User: A histidine sits in a loop just beyond a short helix, amid a mix of charged and nonpolar side chains. This is the site on my target, a pyridoxamine 5'-phosphate oxidase family protein from Weissella, and the binder is a nanobody (VHH).

Target sequence: MANFNEYVAAAGQLLVMATAVDNQPSTRIMGFAQSTEAPNKWYLVTDPASAKVAELDANSKVAFNTMMGEGGRRISSNKGTLVRSEKTWADVKHYFEENKGFMAGHPTPEQEIILELTFPSALLASFVEAPEVINF

Starting binder: QVQLVESGGGLVQAGGSLRLSCAASGSIRIIYEAGWYRQAPGKQREVVATSTGNGSTYYADSVKGRFTISRDNDKNTVDLQMNNLKPEDTADYYCRALVWTRDGDAFFYWGQGTQVTVSS

Folding the sequences together gives this model.
């Protein structure tokens, strides 16, 4: 658990998110923030009109890989679930508001929706140590 | 969709200067990160300069002090000012950017390149 949070800190706040509908995958890079509620519950923000939201309504199963940080550290999971949250921007903005890159990409986040990502396990990988699977 | 188009390449004498410009167009919110890369004939593509989302810049040792990367997010452009050019700077120059699109997602894009030739 302490090693997992070290990887979250090293990996930054961007990930490649993969969705799939009708056996057709799609990817994009999104910003994320780890919640204080659980280490494997992350918040993301998206335009409710975007194609990914309709895809997620049809299929909440996702895969992701964070961008690499120091030492090549990254987190991935093929077992993610990504769903609409009951939370609003006001509820989660404290996770994001100091991230200048995210805020520049989301100038009107109160008009967007919040997504919750959860995953029962994750792979920790890097260039500097052996890979590890974490179960939650 | 987003496109990146480079301009400003050409033939220049050693010691001269060029300014490359990379213009991003399409469904863009903002350029988050950007960089210039180059590829000389028979060589691998290499990083020349980058500008990250937090404002940090990186320059390859071979160009440090001579080249300057800059971004103008109001115009959606990324420029590379190249001074004191050397024959070794001869290459195709490519723009690469990580761009927040209108949907709030980010994607990497490459331009098609612009040729720089530095004659001795």
């Amino acid at each position: 658990m302490a090693n997992f949070n070290e990887y979250v800190a090293a990996a930054g706040q961007l990930l490649v998110m993969a969705t799939a509908v009708d056996n057709q995958p799609s990817t994009r890079i999104m910003g994320f923030a780890q919640s204080t509620e659980a280490p494997n519950k992350w918040y993301l923000v998206t335009d409710p009109a975007s194609a990914k939201v309709a895809e997620l309504d049809a299929n909440s199963k996702v895969a992701f890989n964070t961008m690499m940080g120091e030492g090549g550290r990254r987190i991935s999971s093929n077992k993610g679930t990504l769903v609409r949250s009951e939370k609003t921007w006001a509820d989660v903005k404290h996770y994001f508001e100091e991230n200048k890159g995210f805020m520049a990409g989301h100038p009107t986040p109160e008009q967007e929706i919040i997504l919750e990502l959860t995953f029962p396990s994750a792979l920790l990988a890097s260039f500097v140590e052996a890979p590890e699977v974490i179960n939650f | 969709q987003v496109q990146l188009v480079e301009s400003g390449g050409g033939l220049v004498q050693a010691g001269g200067s060029l300014r490359l410009s990379c213009a991003a167009s399409g469904s863009i919110r903002i350029i988050y990160e950007a960089g210039w890369y180059r590829q000389a004939p028979g060589k691998q593509r290499e990083v020349v300069a980058t500008s990250t989302g937090n404002g940090s810049t990186y320059y390859a040792d071979s160009v440090k002090g001579r080249f300057t990367i800059s971004r103008d997010n109001d115009k959606n452009t990324v420029d590379l000012q190249m001074n004191n050019l050397k024959p070794e700077d001869t290459a195709d120059y490519y723009c690469r950017a990580l761009v927040w699109t209108r949907d709030g997602d980010a994607f990497f894009y490459w331009g098609q390149g612009t040729q720089v030739t530095v004659s001795s």

Where does this design stand?

Expert: The prediction cannot place it on the target with confidence. All structures and binding effects discussed here are computed, and none is measured. Each step mutates the template, meaning the best design so far, and is compared with it. Numbering runs sequentially along each chain, without an antibody scheme.

User: The first step is R to P at binder position 29, in CDR1. What happens?

Expert: It is expected to hurt. Neither version has a reliable placement on the target, so there are no contacts to explain the difference. The starting design remains the template.

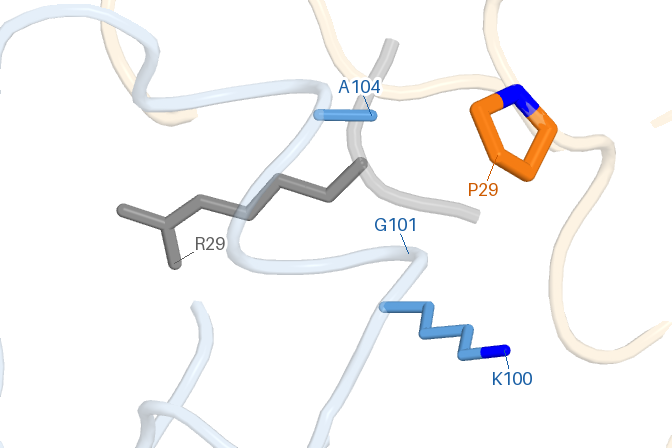
R to P at position 29 near target K100, G101 and A104, with the old binder laid onto the new pose, the old side chain gray, the new one orange and target residues blue. The close-ups each come from a single predicted structure, whose polar contacts are dashed; the text goes by what most predictions agree on, which may be fewer bonds.

User: What about G to A at position 104, in CDR3?

Expert: That comes out ahead in the prediction. The binder now takes up a credible pose, with its A104 resting against T46 on a target strand. The added methyl group may supply a little packing, and alanine may also restrain a loop that glycine leaves flexible. The template takes this mutation.

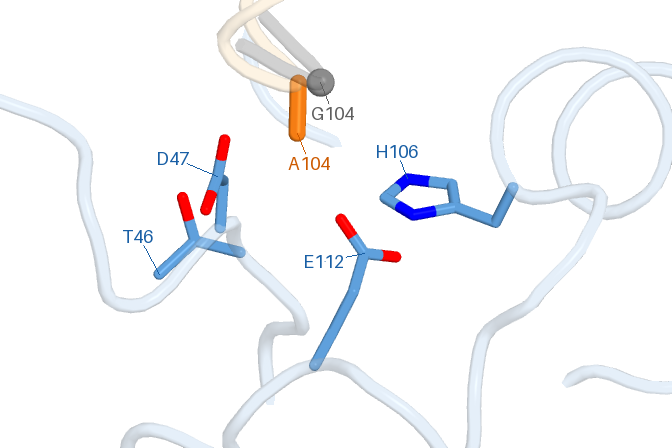
G to A at position 104, with target T46, D47, H106 and E112.

User: And G to S at position 53, in CDR2?

Expert: This is far inferior by the score. Binder G53 has no consistent contact with the target, yet with serine the pose becomes uncertain. The contacts do not explain the loss, and the template keeps glycine.

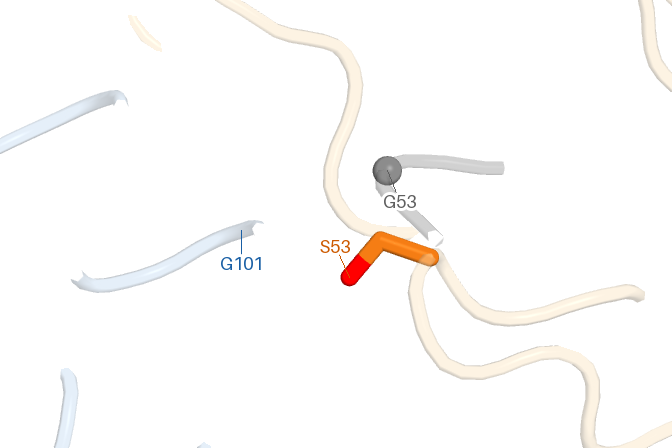
G to S at position 53, with target G101.

User: The next step makes three CDR3 mutations: R to S at position 102, D to S at 105 and F to L at 107. How does it fare?

Expert: It is expected to reduce affinity sharply. In the template, binder R102 only grazes target D47, while binder D105 and F107 both lie against target R28, and D105 forms a salt bridge with target K52. The mutant has no dependable pose and is dropped. Losing a charge pair and an aromatic ring could both matter, but no single mutation can be blamed.

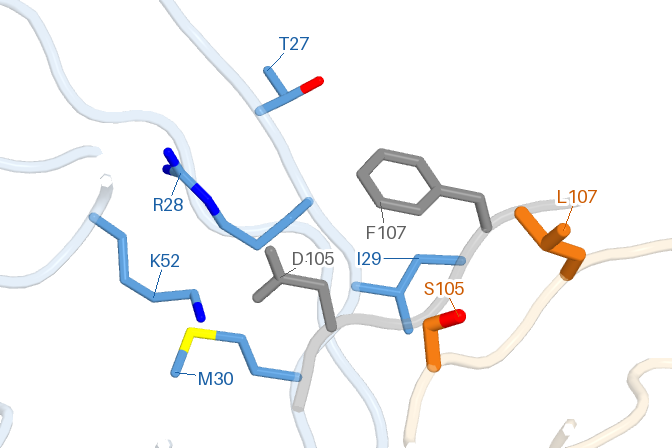
D to S at position 105 and F to L at 107, with target T27, R28, I29 and K52.

User: What does R to G at position 29 do?

Expert: It falls far behind in the prediction. In the current template, binder R29 hydrogen bonds to the backbone of target G105 and forms a salt bridge with target E112. Glycine has no side chain to do either job, which probably explains why the binder no longer finds a clear position. Arginine stays.

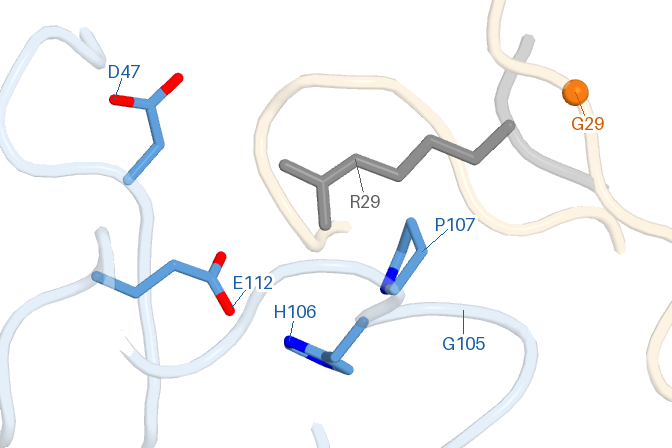
R to G at position 29, with target G105, H106, P107 and E112.

User: How about Y to F at position 32, in CDR1?

Expert: Phenylalanine is inferior by the score. Both rings pack against L14 on a target strand and G101 in a target helix, so the contacts leave the difference unexplained. Tyrosine's hydroxyl seems to contribute something, though no hydrogen bond to the target appears for it. The template is unchanged.

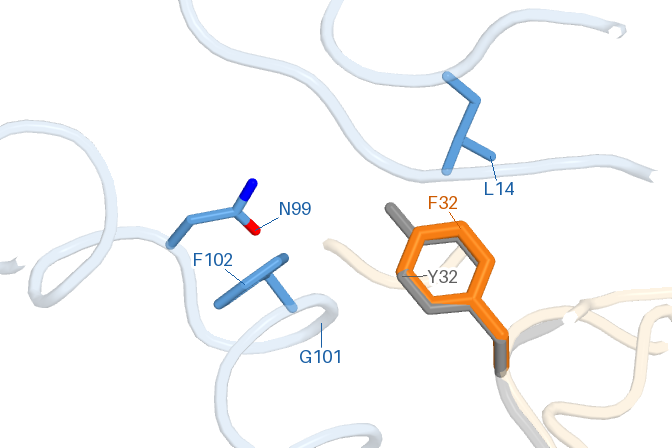
Y to F at position 32, with target L14, N99, G101 and F102.

User: And Y to Q at position 32?

Expert: Glutamine is expected to reduce affinity. It still touches target G101 but gives up tyrosine's contact with target L14. A flexible polar amide is plausibly a poorer partner for leucine than a broad ring, and tyrosine stays.

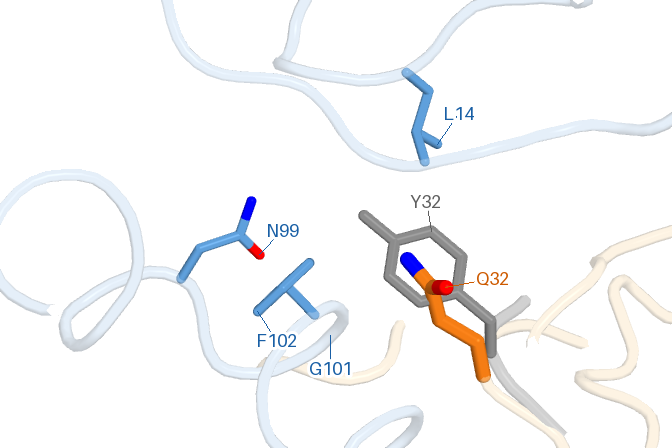
Y to Q at position 32, with target L14, N99, G101 and F102.

User: What happens with I to T at position 30, also in CDR1?

Expert: It is expected to help. Isoleucine and threonine both sit against A104 in the target helix, so the gain has no obvious source in the contacts. Perhaps a small alanine covers little of the isoleucine, and the smaller, more polar threonine suits a partly exposed spot. T30 joins the template.

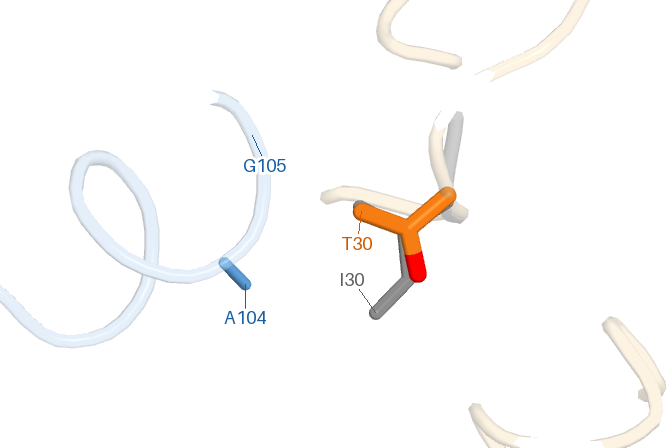
I to T at position 30, with target A104 and G105.

User: Next is F to W at position 107. What is the result?

Expert: Tryptophan comes out behind in the prediction. It keeps phenylalanine's contact with target R28 and also reaches target T27, so touching more of the target is not automatically a gain. The larger ring may fit less comfortably along this strand. The template retains F107.

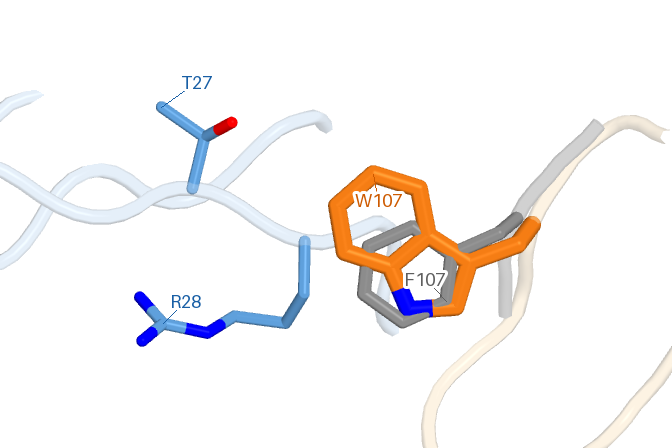
F to W at position 107, with target T27 and R28.

User: What about Y to N at position 32, R to P at 102 and F to D at 107 together?

Expert: The combination is expected to hurt badly. It removes the binder ring that meets target L14 and G101, the ring beside target R28, and the arginine that brushes target D47. No trustworthy pose remains. Lost packing and a proline constraining CDR3 are both possible causes, but this step cannot separate them, and none of the three is kept.

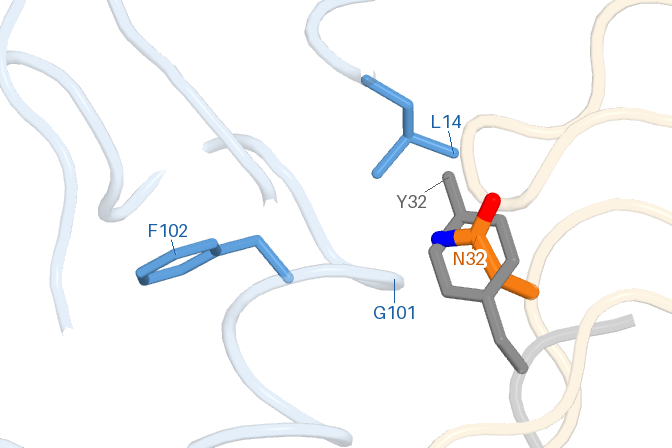
Y to N at position 32, with target L14, G101 and F102.

User: And W to N at position 100, in CDR3?

Expert: A large reduction in affinity is expected. Binder W100 spans target L14 and G105 and hydrogen bonds to the backbone of target G101, whereas the asparagine version cannot be placed reliably. Glycines leave the helix backbone accessible, which likely suits a broad, flat ring. Asparagine can form hydrogen bonds but cannot cover that surface. W100 stays.

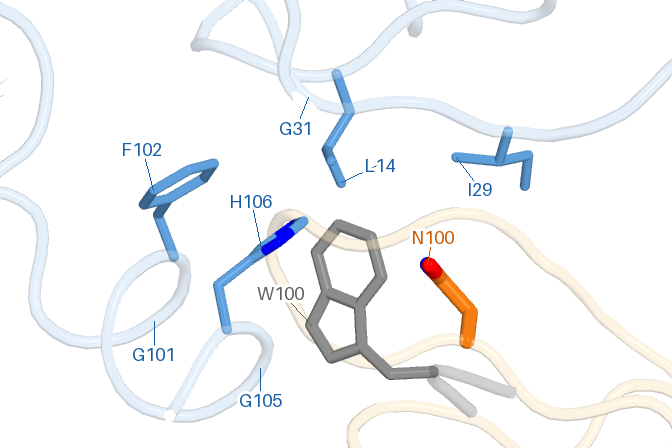
W to N at position 100, with target L14, G101, F102, G105 and H106.

User: How does Y to L at position 32 compare?

Expert: By the score, it is inferior. Leucine preserves the contacts with target L14 and G101, and binder W100 even gains one with target H106. The contacts therefore do not account for the decline, although a branched side chain may lie less snugly here than a ring. The template keeps tyrosine.

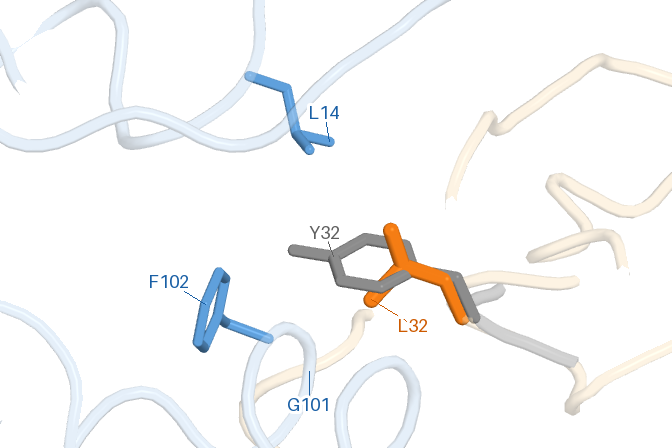
Y to L at position 32, with target L14, G101 and F102.

User: What about D to L at position 103, in CDR3?

Expert: Leucine lands far behind in the prediction. Binder D103 sits near the like charge of target D47, but it also nestles against target S50 and makes a backbone hydrogen bond with target K52. With leucine the pose is in doubt. This polar patch seems to accept a short acid more readily than a bulky hydrocarbon, despite the possible repulsion. Aspartate stays.

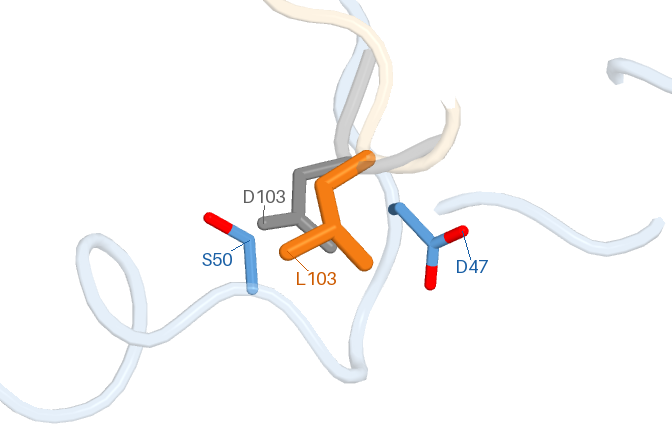
D to L at position 103, with target D47 and S50.

User: And Y to V at position 32?

Expert: Valine is expected to hurt a great deal. Tyrosine bridges target L14 and G101, while the valine design has no settled pose and is discarded. A short side chain that branches near the backbone may lack the reach that phenylalanine, glutamine and leucine retain, which would fit their smaller losses.

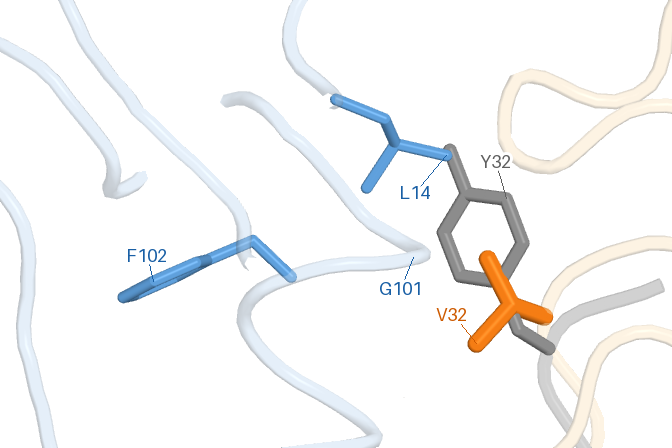
Y to V at position 32, with target L14, G101 and F102.

User: What does A to L at position 106, in CDR3, do?

Expert: It is expected to enhance affinity. Like alanine, leucine lies against target I29 and shares a backbone-to-backbone hydrogen bond with it. The new contacts arise elsewhere, as binder W100 now meets target F102 and H106. The larger side chain may help seat CDR3 against this nonpolar area. L106 enters the template.

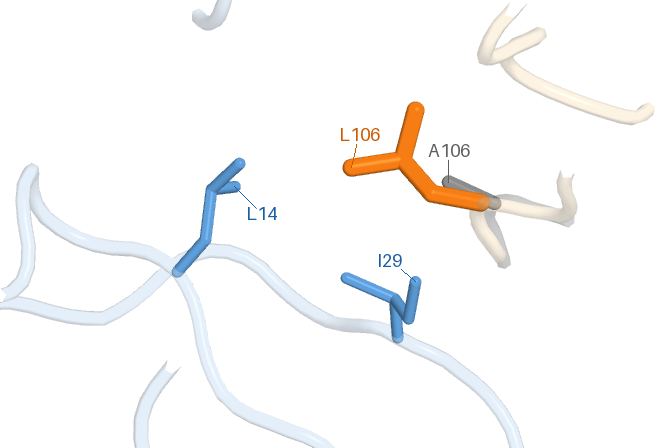
A to L at position 106, with target L14 and I29.

User: How about three CDR2 mutations: G to S at position 53, N to D at 54 and Y to D at 58?

Expert: Together they are superior by the score, and all three are carried forward. By now, binder G53 has a backbone-to-backbone hydrogen bond with target G101, which gives way to serine's faint contact with target K100 and G101. Binder position 54 skims K100 before and after, and position 58 has no lasting target contact in either form. Elsewhere, binder L106 gains contact with target L14, while binder W100 loses target F102.

Added negative charge near target K100 might be favorable, but no salt bridge appears. S53 alone does far worse on an earlier template, so its effect may depend on context, or the other two may outweigh it.

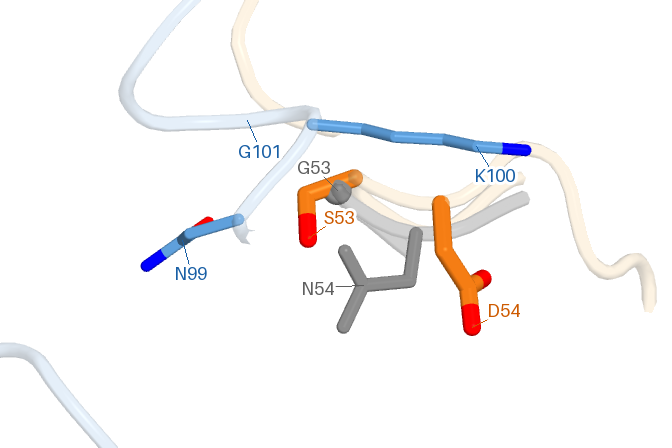
G to S at position 53 and N to D at 54, with target N99, K100 and G101.

User: Which design is best overall?

Expert: It is the template that results from that step: QVQLVESGGGLVQAGGSLRLSCAASGSIRTIYEAGWYRQAPGKQREVVATSTSDGSTDYADSVKGRFTISRDNDKNTVDLQMNNLKPEDTADYYCRALVWTRDADLFFYWGQGTQVTVSS

It carries T30, S53, D54, D58, A104 and L106. It comes out far ahead of the start in the prediction, and its interface is modelled with confidence.

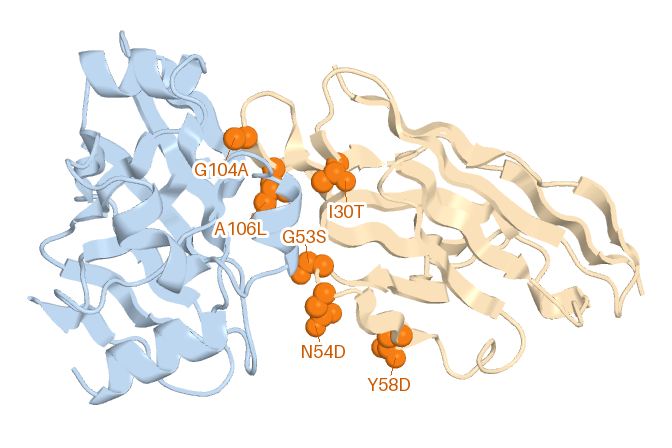
The whole final complex, with the target pale blue, the binder pale orange and side chains that differ from the start as orange spheres.

User: So what does this target want from a binder?

Expert: The predictions favor an interface carried by CDR3 and CDR1. Against the target helix bearing G101 and G105, they favor aromatic rings at binder W100 and Y32, with a modest T30 beside target A104. Along the target strands, they favor a small binder A104 against T46, a nonpolar L106 against L14 and I29, and F107 against R28. Binder F108 covers target I29 and M67, though no step tests it. Two salt bridges complete the modelled site, from binder R29 to target E112 and from binder D105 to target K52, with binder D103 fitting beside target S50. The CDR2 mutations have support only as a group.

The predictions argue against shrinking W100, replacing Y32 even with phenylalanine, enlarging F107 to tryptophan, stripping away the R29 side chain, or trading D103 for leucine merely because another acid lies nearby.